Mutations in a minibinder against a Myxococcus immunity protein 30 domain-containing protein

Target, the Myxococcus immunity protein 30 domain-containing protein (possibly a single domain of it): MELRRELEFYSKLSTPSDVEAFSRVLGRMASSKDRKYIPVMLSYLDDNTEHGDLMKEIIGMSESFGADDYVSTVVDMTGTLQDRAWDWLEIIHYRIFNSDELTTVYKDALAGHAEEAAVRGYLKEFLNGNPEKREHVEFVLAD

Starting minibinder: MEEKLTKEEEELFQRLYERNKNKLEEKGLSYDEIVNYLAEGAGDYFGYNDELYDKFAKAAEKKFDQ

Computed backbone of the complex, before any changes:
């Protein structure tokens, strides 16, 4: 799709105008309401970037989609994002677990998921680092 | 405007403070830089909110005065 190719074109973030253009394409993806763009946007999360504000924009634009679409995509990608986006995954999960609605959607999306064991392992690590979220994490992990 | 942190906000604040206090001291950051670092961290976890930012900044100021 054309937006996907535009985003990739600017993704080197070599100049301030590349950063601005990348941000504008994110906004167009979010405005489209097409859920296929959520995994595209999240795939650019990176703990080692100088452009942390842009990473926060990726998260915010992804969150602007419907709860089922956003949360199911997070569950799908938690395994693949752990190595390059560990810190951003903590923020993503923390913000999901600020909401009882999103926490319930997460539990439903995780049940029977192909990568359920890997995601459950991640949530235990998340709980170790964020003990104040125990009630929400244990709700998701409970049968 | 509410000036007190909720229980969850307080736990996050304490964790951010403890994770970073030795690093902040070693780097020689100014008081204002440290306050902003802690308050900005709150925004990342609870979403940007000027009121929450101010609450965390005030909490950080109190920790530094002790």
């Amino acid at each position: 799709m054309e937006l996907r190719r535009e985003l990739e074109f600017y993704s080197k973030l070599s100049t301030p105008s590349d950063v601005e253009a990348f941000s504008r394409v994110l906004g167009r993806m979010a405005s489209s309401k097409d859920r296929k763009y959520i995994p595209v946007m999240l795939s650019y999360l990176d703990d080692n970037t100088e452009h942390g504000d842009l990473m926060k924009e990726i998260i915010g634009m992804s969150e602007s989609f419907g709860a089922d679409d956003y949360v199911s995509t997070v569950v799908d990608m938690t395994g693949t994002l752990q190595d390059r986006a560990w810190d951003w995954l903590e923020i993503i999960h923390y913000r999901i677990f600020n909401s009882d609605e999103l926490t319930t959607v997460y539990k439903d999306a995780l049940a029977g998921h192909a990568e359920e064991a890997a995601v459950r392992g991640y949530l235990k690590e998340f709980l170790n680092g964020n003990p104040e979220k125990r009630e929400h994490v244990e709700f998701v992990l409970a049968d | 405007m509410e000036e007190k942190l909720t229980k969850e906000e307080e736990e996050l604040f304490q964790r951010l403070y403890e994770r970073n206090k030795n690093k902040l001291e070693e780097k020689g950051l100014s008081y204002d830089e440290i306050v902003n670092y802690l308050a900005e961290g709150a925004g990342d976890y609870f979403g940007y909110n000027d009121e929450l930012y101010d609450k965390f900044a005030k909490a950080a100021e109190k920790k530094f005065d002790q």

All structures and outcomes are computed, and statements about binding describe the predicted quality of the interface, untested by experiment.

Trial 1. D44A, in binder helix 2, is predicted to boost binding. Asp44 forms a salt bridge with target Lys56 and rests against target Ile91; alanine gives up both but keeps a backbone hydrogen bond to target Arg95. Binder Leu12 now meets target Tyr94, so the smaller residue may let the binder settle more favorably. D44A enters the parent sequence.

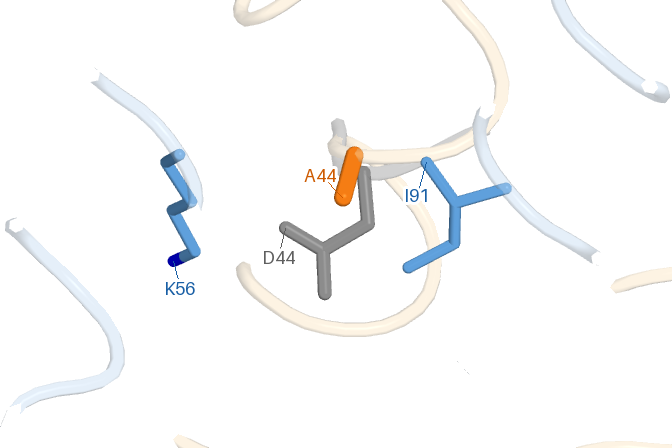
D44A beside target Lys56 and Ile91, with the old side chain gray, the new one orange and target residues blue. Only one of the repeated predictions is pictured each time, with dashes for its possible hydrogen bonds; the text follows the consensus of the predictions, so the two can differ.

Trial 2. R19A, in helix 1, is expected to reduce affinity sharply. Alanine cannot replace the salt bridge from Arg19 to target Glu90, and the binder is no longer placed reliably, suggesting that a positive charge here helps anchor it. Arg19 stays.

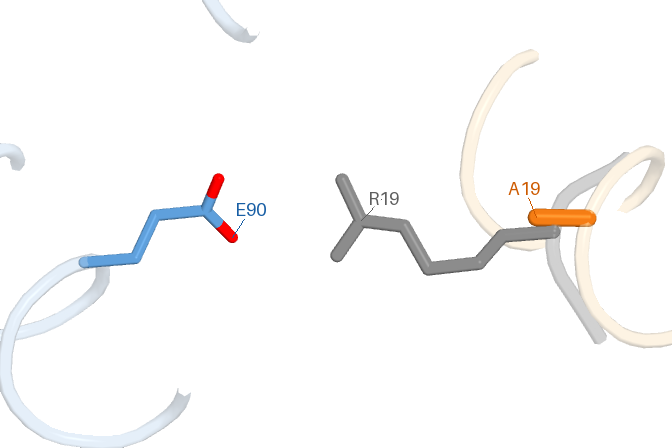
R19A overlaid on the parent's pose, with target Glu90.

Trial 3. With E40K in helix 2, the design is less likely to bind, by the model. Glu40 lies near the like-charged target Asp53 but pairs with target Lys56. Lysine only grazes Lys56 and probably repels it, and the mutation is dropped.

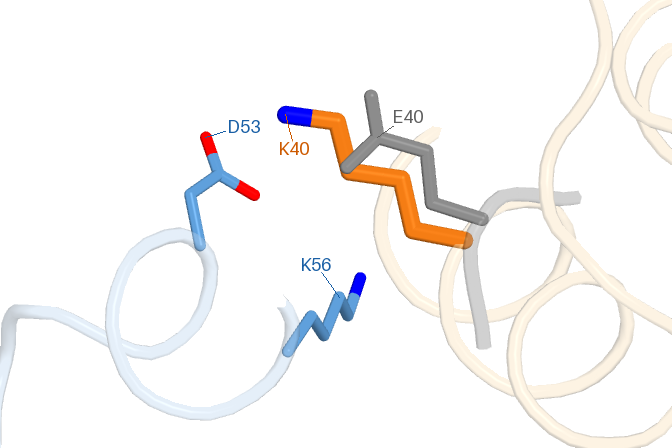
E40K with target Asp53 and Lys56.

Trial 4. The binder loop mutation Y48Q is predicted to diminish binding. Tyr48 lies against target Lys56, whereas glutamine finds no lasting partner. New packing between binder Ala44 and target Ile91 apparently does not compensate, and Tyr48 is retained.

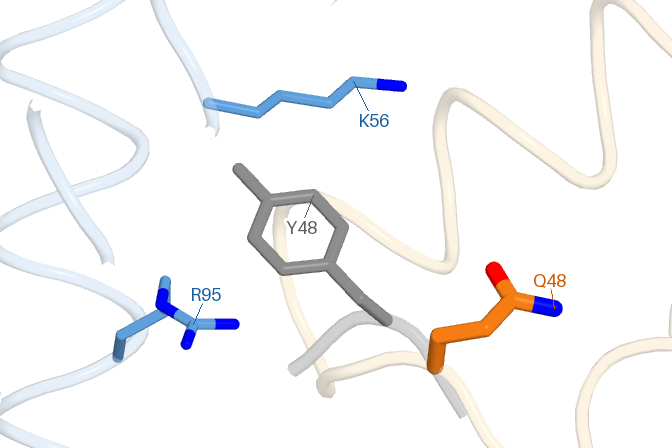
Y48Q with target Lys56 and Arg95.

Trial 5. Together, A44Q, Y45A and F46L in helix 2 and Y48R in the loop are expected to reduce affinity greatly. In the parent, Tyr45 hydrogen-bonds to target Glu90 and covers target Ile91 and Tyr94, while Phe46 and Tyr48 touch target Tyr94 and Lys56, respectively. The variant has no dependable binding mode and is discarded. Losing three aromatic rings is a plausible cause, but no single mutation can be blamed.

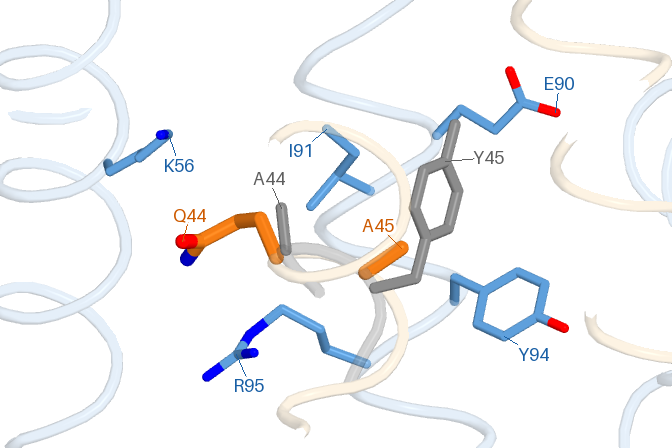
Y45A and A44Q with target Lys56, Glu90, Ile91, Tyr94 and Arg95.

Trial 6. L12V, in helix 1, is expected to enhance affinity. Valine preserves leucine's contact with target Tyr94, and binder Ala44 gains packing against target Ile91. The shorter hydrophobic side chain may permit a closer fit. L12V joins D44A in the parent sequence.

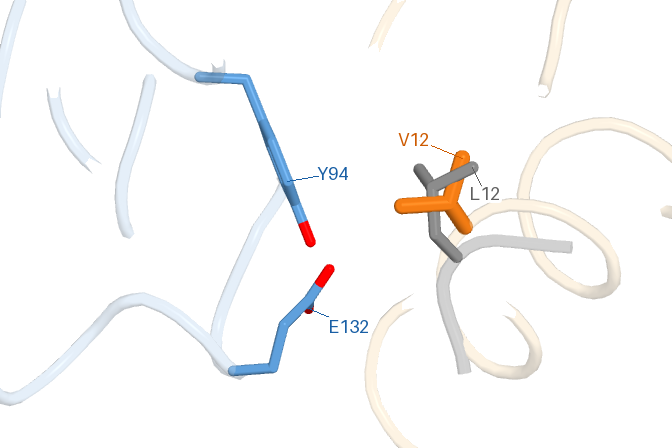
L12V with target Tyr94 and Glu132.

Trial 7. F46L alone, in helix 2, makes binding less likely, by the model. Both side chains contact target Tyr94, so the contacts do not explain the difference, although a flat ring may suit the tyrosine better than branched leucine does. Phe46 remains.

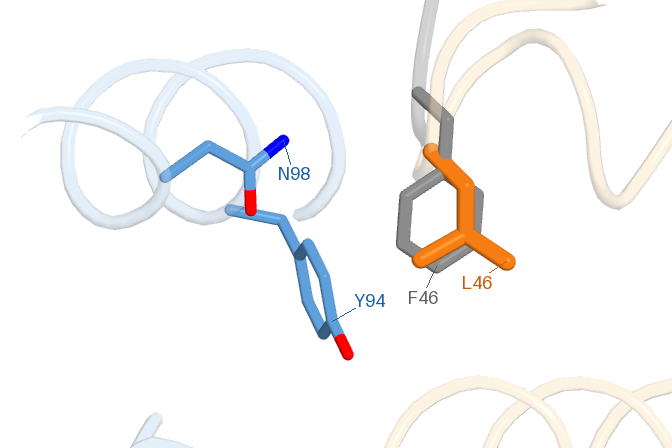
F46L with target Tyr94 and Asn98.

Trial 8. In helix 1, E11N is predicted to diminish binding. Glu11 rests against target Glu132 despite their shared charge. Asparagine removes the charge but hardly reaches Glu132, so lost packing may outweigh any relief from repulsion. The parent sequence is unchanged.

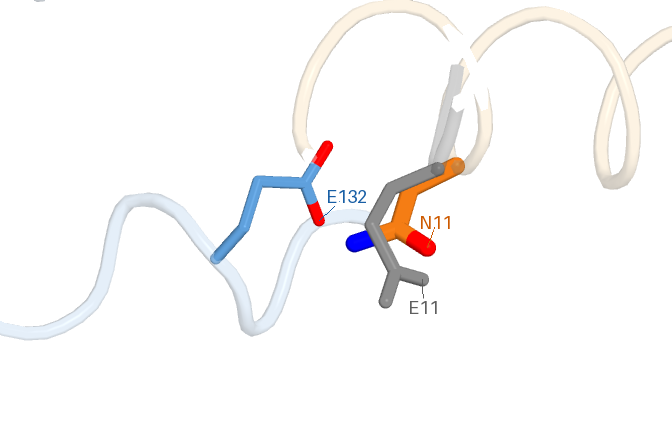
E11N with target Glu132.

Trial 9. Combining E8K in helix 1, A44G and Y45H in helix 2, and G47T in the loop makes the design far less likely to bind, by the model. No convincing complex forms, and the set is rejected. E8K reverses a charge that pairs with target Lys133, glycine removes the methyl group facing target Ile91, and histidine offers less hydrophobic surface than Tyr45. Threonine adds bulk where Gly47 skims target Arg95. Any of these could contribute.

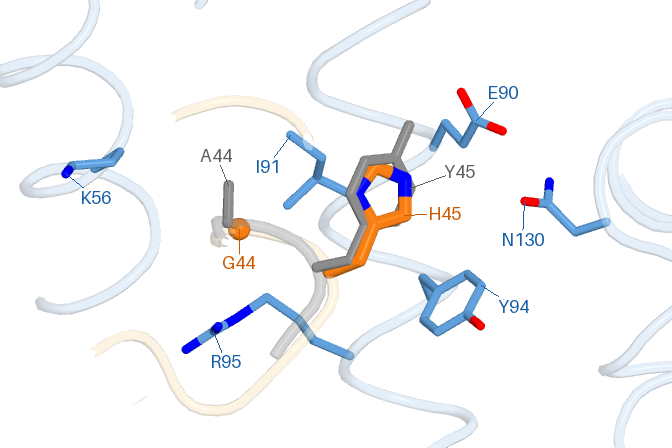
Y45H and A44G with target Lys56, Glu90, Ile91, Tyr94, Arg95 and Asn130.

Trial 10. F46W is expected to leave affinity about the same. Tryptophan maintains the contact with target Tyr94, consistent with a preference for an aromatic ring. Binder Glu8 gains packing and a hydrogen bond with that tyrosine, while binder Glu11 loses its packing against target Glu132, changes that may offset each other. The parent sequence keeps Phe46.

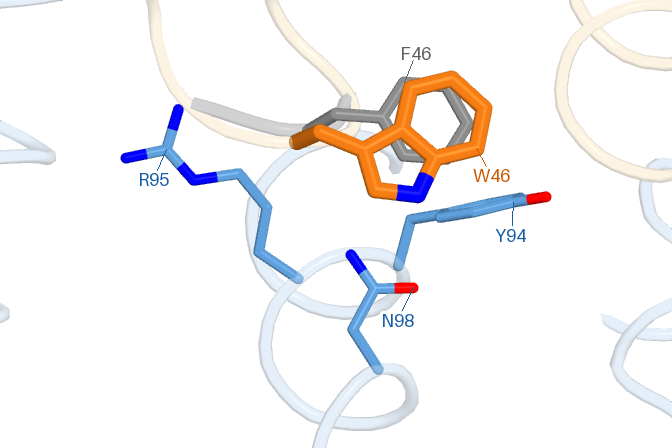
F46W with target Tyr94, Arg95 and Asn98.

Trial 11. Predicted binding is essentially unchanged by Y45F in helix 2. The hydrogen bond to target Glu90 disappears with the hydroxyl, but packing against target Glu90, Ile91 and Tyr94 persists, as does the backbone hydrogen bond to target Asn98. The ring thus seems to matter more than its hydroxyl. Tyr45 is kept.

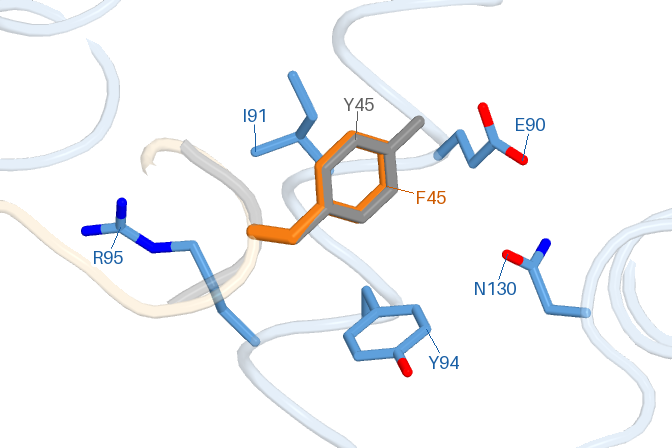
Y45F with target Glu90, Ile91, Tyr94, Arg95 and Asn130.

Trial 12. With E40D, the design is about as likely to bind as before, by the model. The shorter acid still pairs with target Lys56 and still sits near target Asp53, apparently preserving the balance of attraction and repulsion. It is not adopted.

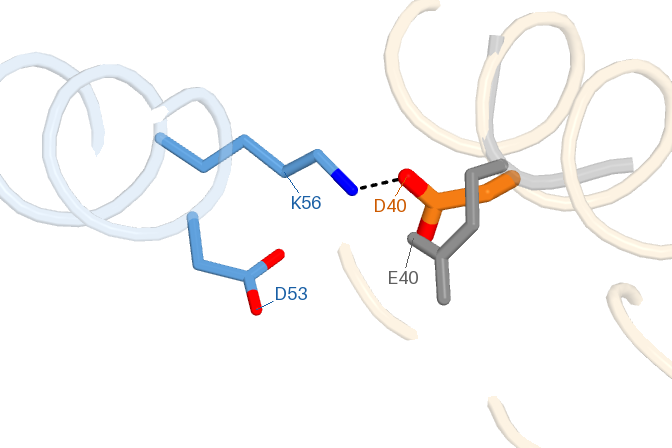
E40D with target Asp53 and Lys56.

Trial 13. R15H, in helix 1, is predicted to diminish binding severely. Arg15 reaches a target loop, where it hydrogen-bonds to Asn130 and the Gly129 backbone, packs against both residues and forms a salt bridge with Glu132. Histidine, shorter and mostly neutral, probably cannot sustain this network, and the binder's placement becomes uncertain. Arg15 stays.

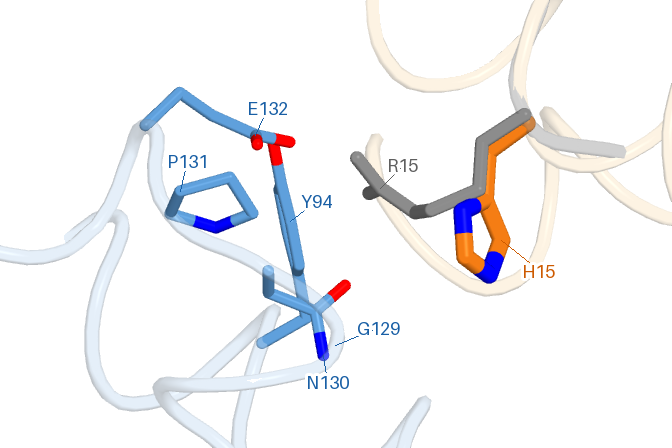
R15H overlaid on the parent's pose, with target Tyr94 and Gly129 through Glu132.

Trial 14. E11A in helix 1, I34Q and E40S in helix 2, and D50E in helix 3 are together expected to enhance affinity. Ala11 keeps the packing against target Glu132 without a like charge. Ser40 trades the salt bridge with target Lys56 for a backbone hydrogen bond and removes an acid from beside target Asp53. Binder positions 34 and 50 make no persistent target contact before or after. Reduced repulsion may explain the gain, though no mutation is isolated. All four enter the parent sequence.

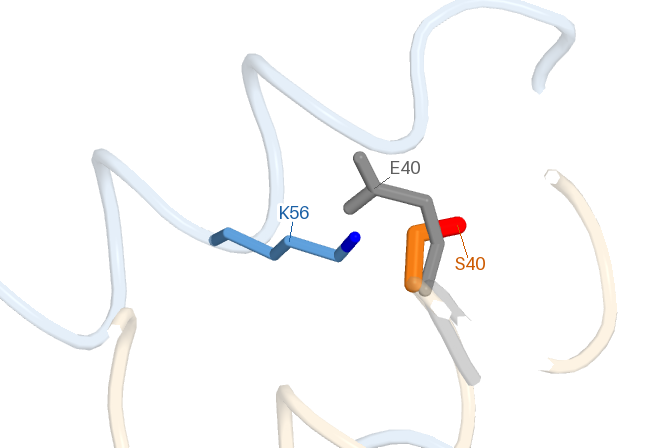
E40S with target Lys56.

Trial 15. In the new parent sequence, F46L is predicted to diminish binding. Phe46 lies against target Tyr94, whereas leucine only brushes that residue and target Asn98. Binder Glu8 and Arg15 also lose packing against target Glu132 and Gly129, respectively, suggesting that the ring helps seat helix 1. Phe46 is retained.

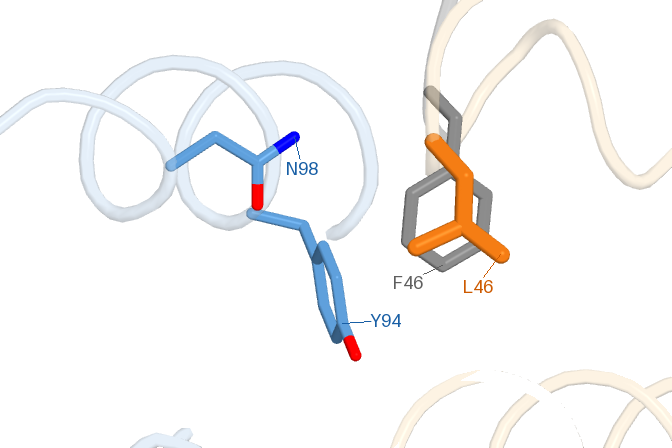
F46L with target Tyr94 and Asn98.

Trial 16. The reversions A11E and S40E, combined with R15K and the loop mutation G47A, are expected to reduce affinity. Acids return beside target Glu132 and Asp53, although the salt bridge with target Lys56 is restored. Lys15 keeps arginine's polar contacts but loses its packing against target Gly129 and Asn130. Ala47, like glycine, scarcely meets target Arg95. Repulsion, lost packing or both may be responsible, and the set is discarded.

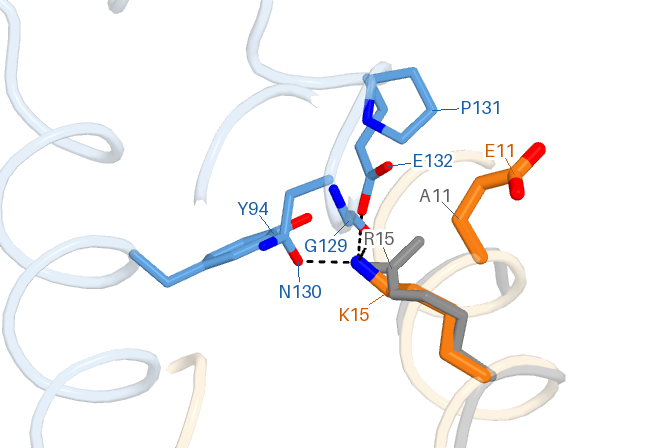
R15K and A11E with target Tyr94 and Gly129 through Glu132.

Trial 17. R19K leaves predicted binding about level. The salt bridge shifts from target Glu90 to target Asp87, and binder Arg15 loses its packing against target Gly129. Taken with R19A, this suggests that the positive charge matters more than its exact partner. Arg19 remains.

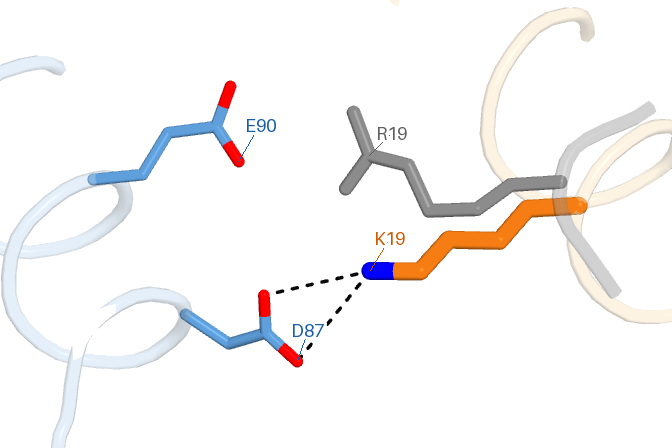
R19K with target Asp87 and Glu90.

The best design is that of trial 14, carrying E11A, L12V, I34Q, E40S, D44A and D50E. By the model, it is far more likely to bind than the starting design, and its interface is predicted with confidence.

Final sequence: MEEKLTKEEEAVFQRLYERNKNKLEEKGLSYDEQVNYLASGAGAYFGYNEELYDKFAKAAEKKFDQ

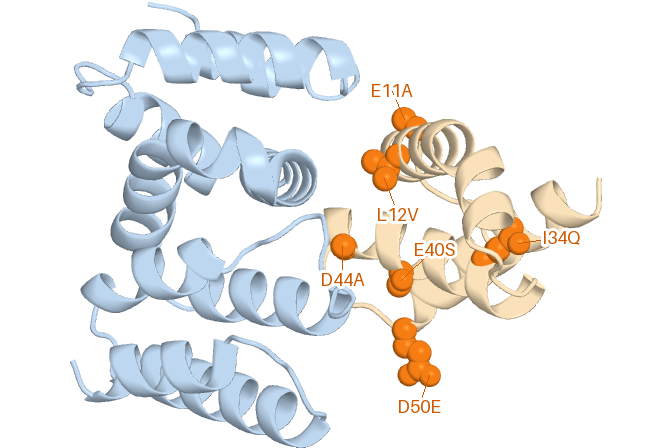
The final complex, with the target pale blue, the binder pale orange and side chains that differ from the start as orange spheres.

Against this target, the predictions favor aromatic rings at binder positions 45 (tyrosine or phenylalanine) and 46 (phenylalanine or tryptophan), over the target helix bearing Ile91 and Tyr94. Beside them, they prefer compact nonpolar residues: alanine over aspartate at 44 and valine over leucine at 12. They also favor arginine at 15, facing the target loop from Gly129 to Glu132, and arginine or lysine at 19, facing target Glu90 or Asp87. Binder Tyr48 is preferred to glutamine, and binder Glu8 pairs with target Lys133, although it is never mutated alone.

Binder Ala11 and Ser40, which avoid like charges near target Glu132 and Asp53, are favored only as part of a group. The predictions disfavor asparagine at binder position 11, lysine at 40 and leucine at 46, and most strongly histidine at 15, alanine at 19 and the combined mutations that replace both Ala44 and Tyr45.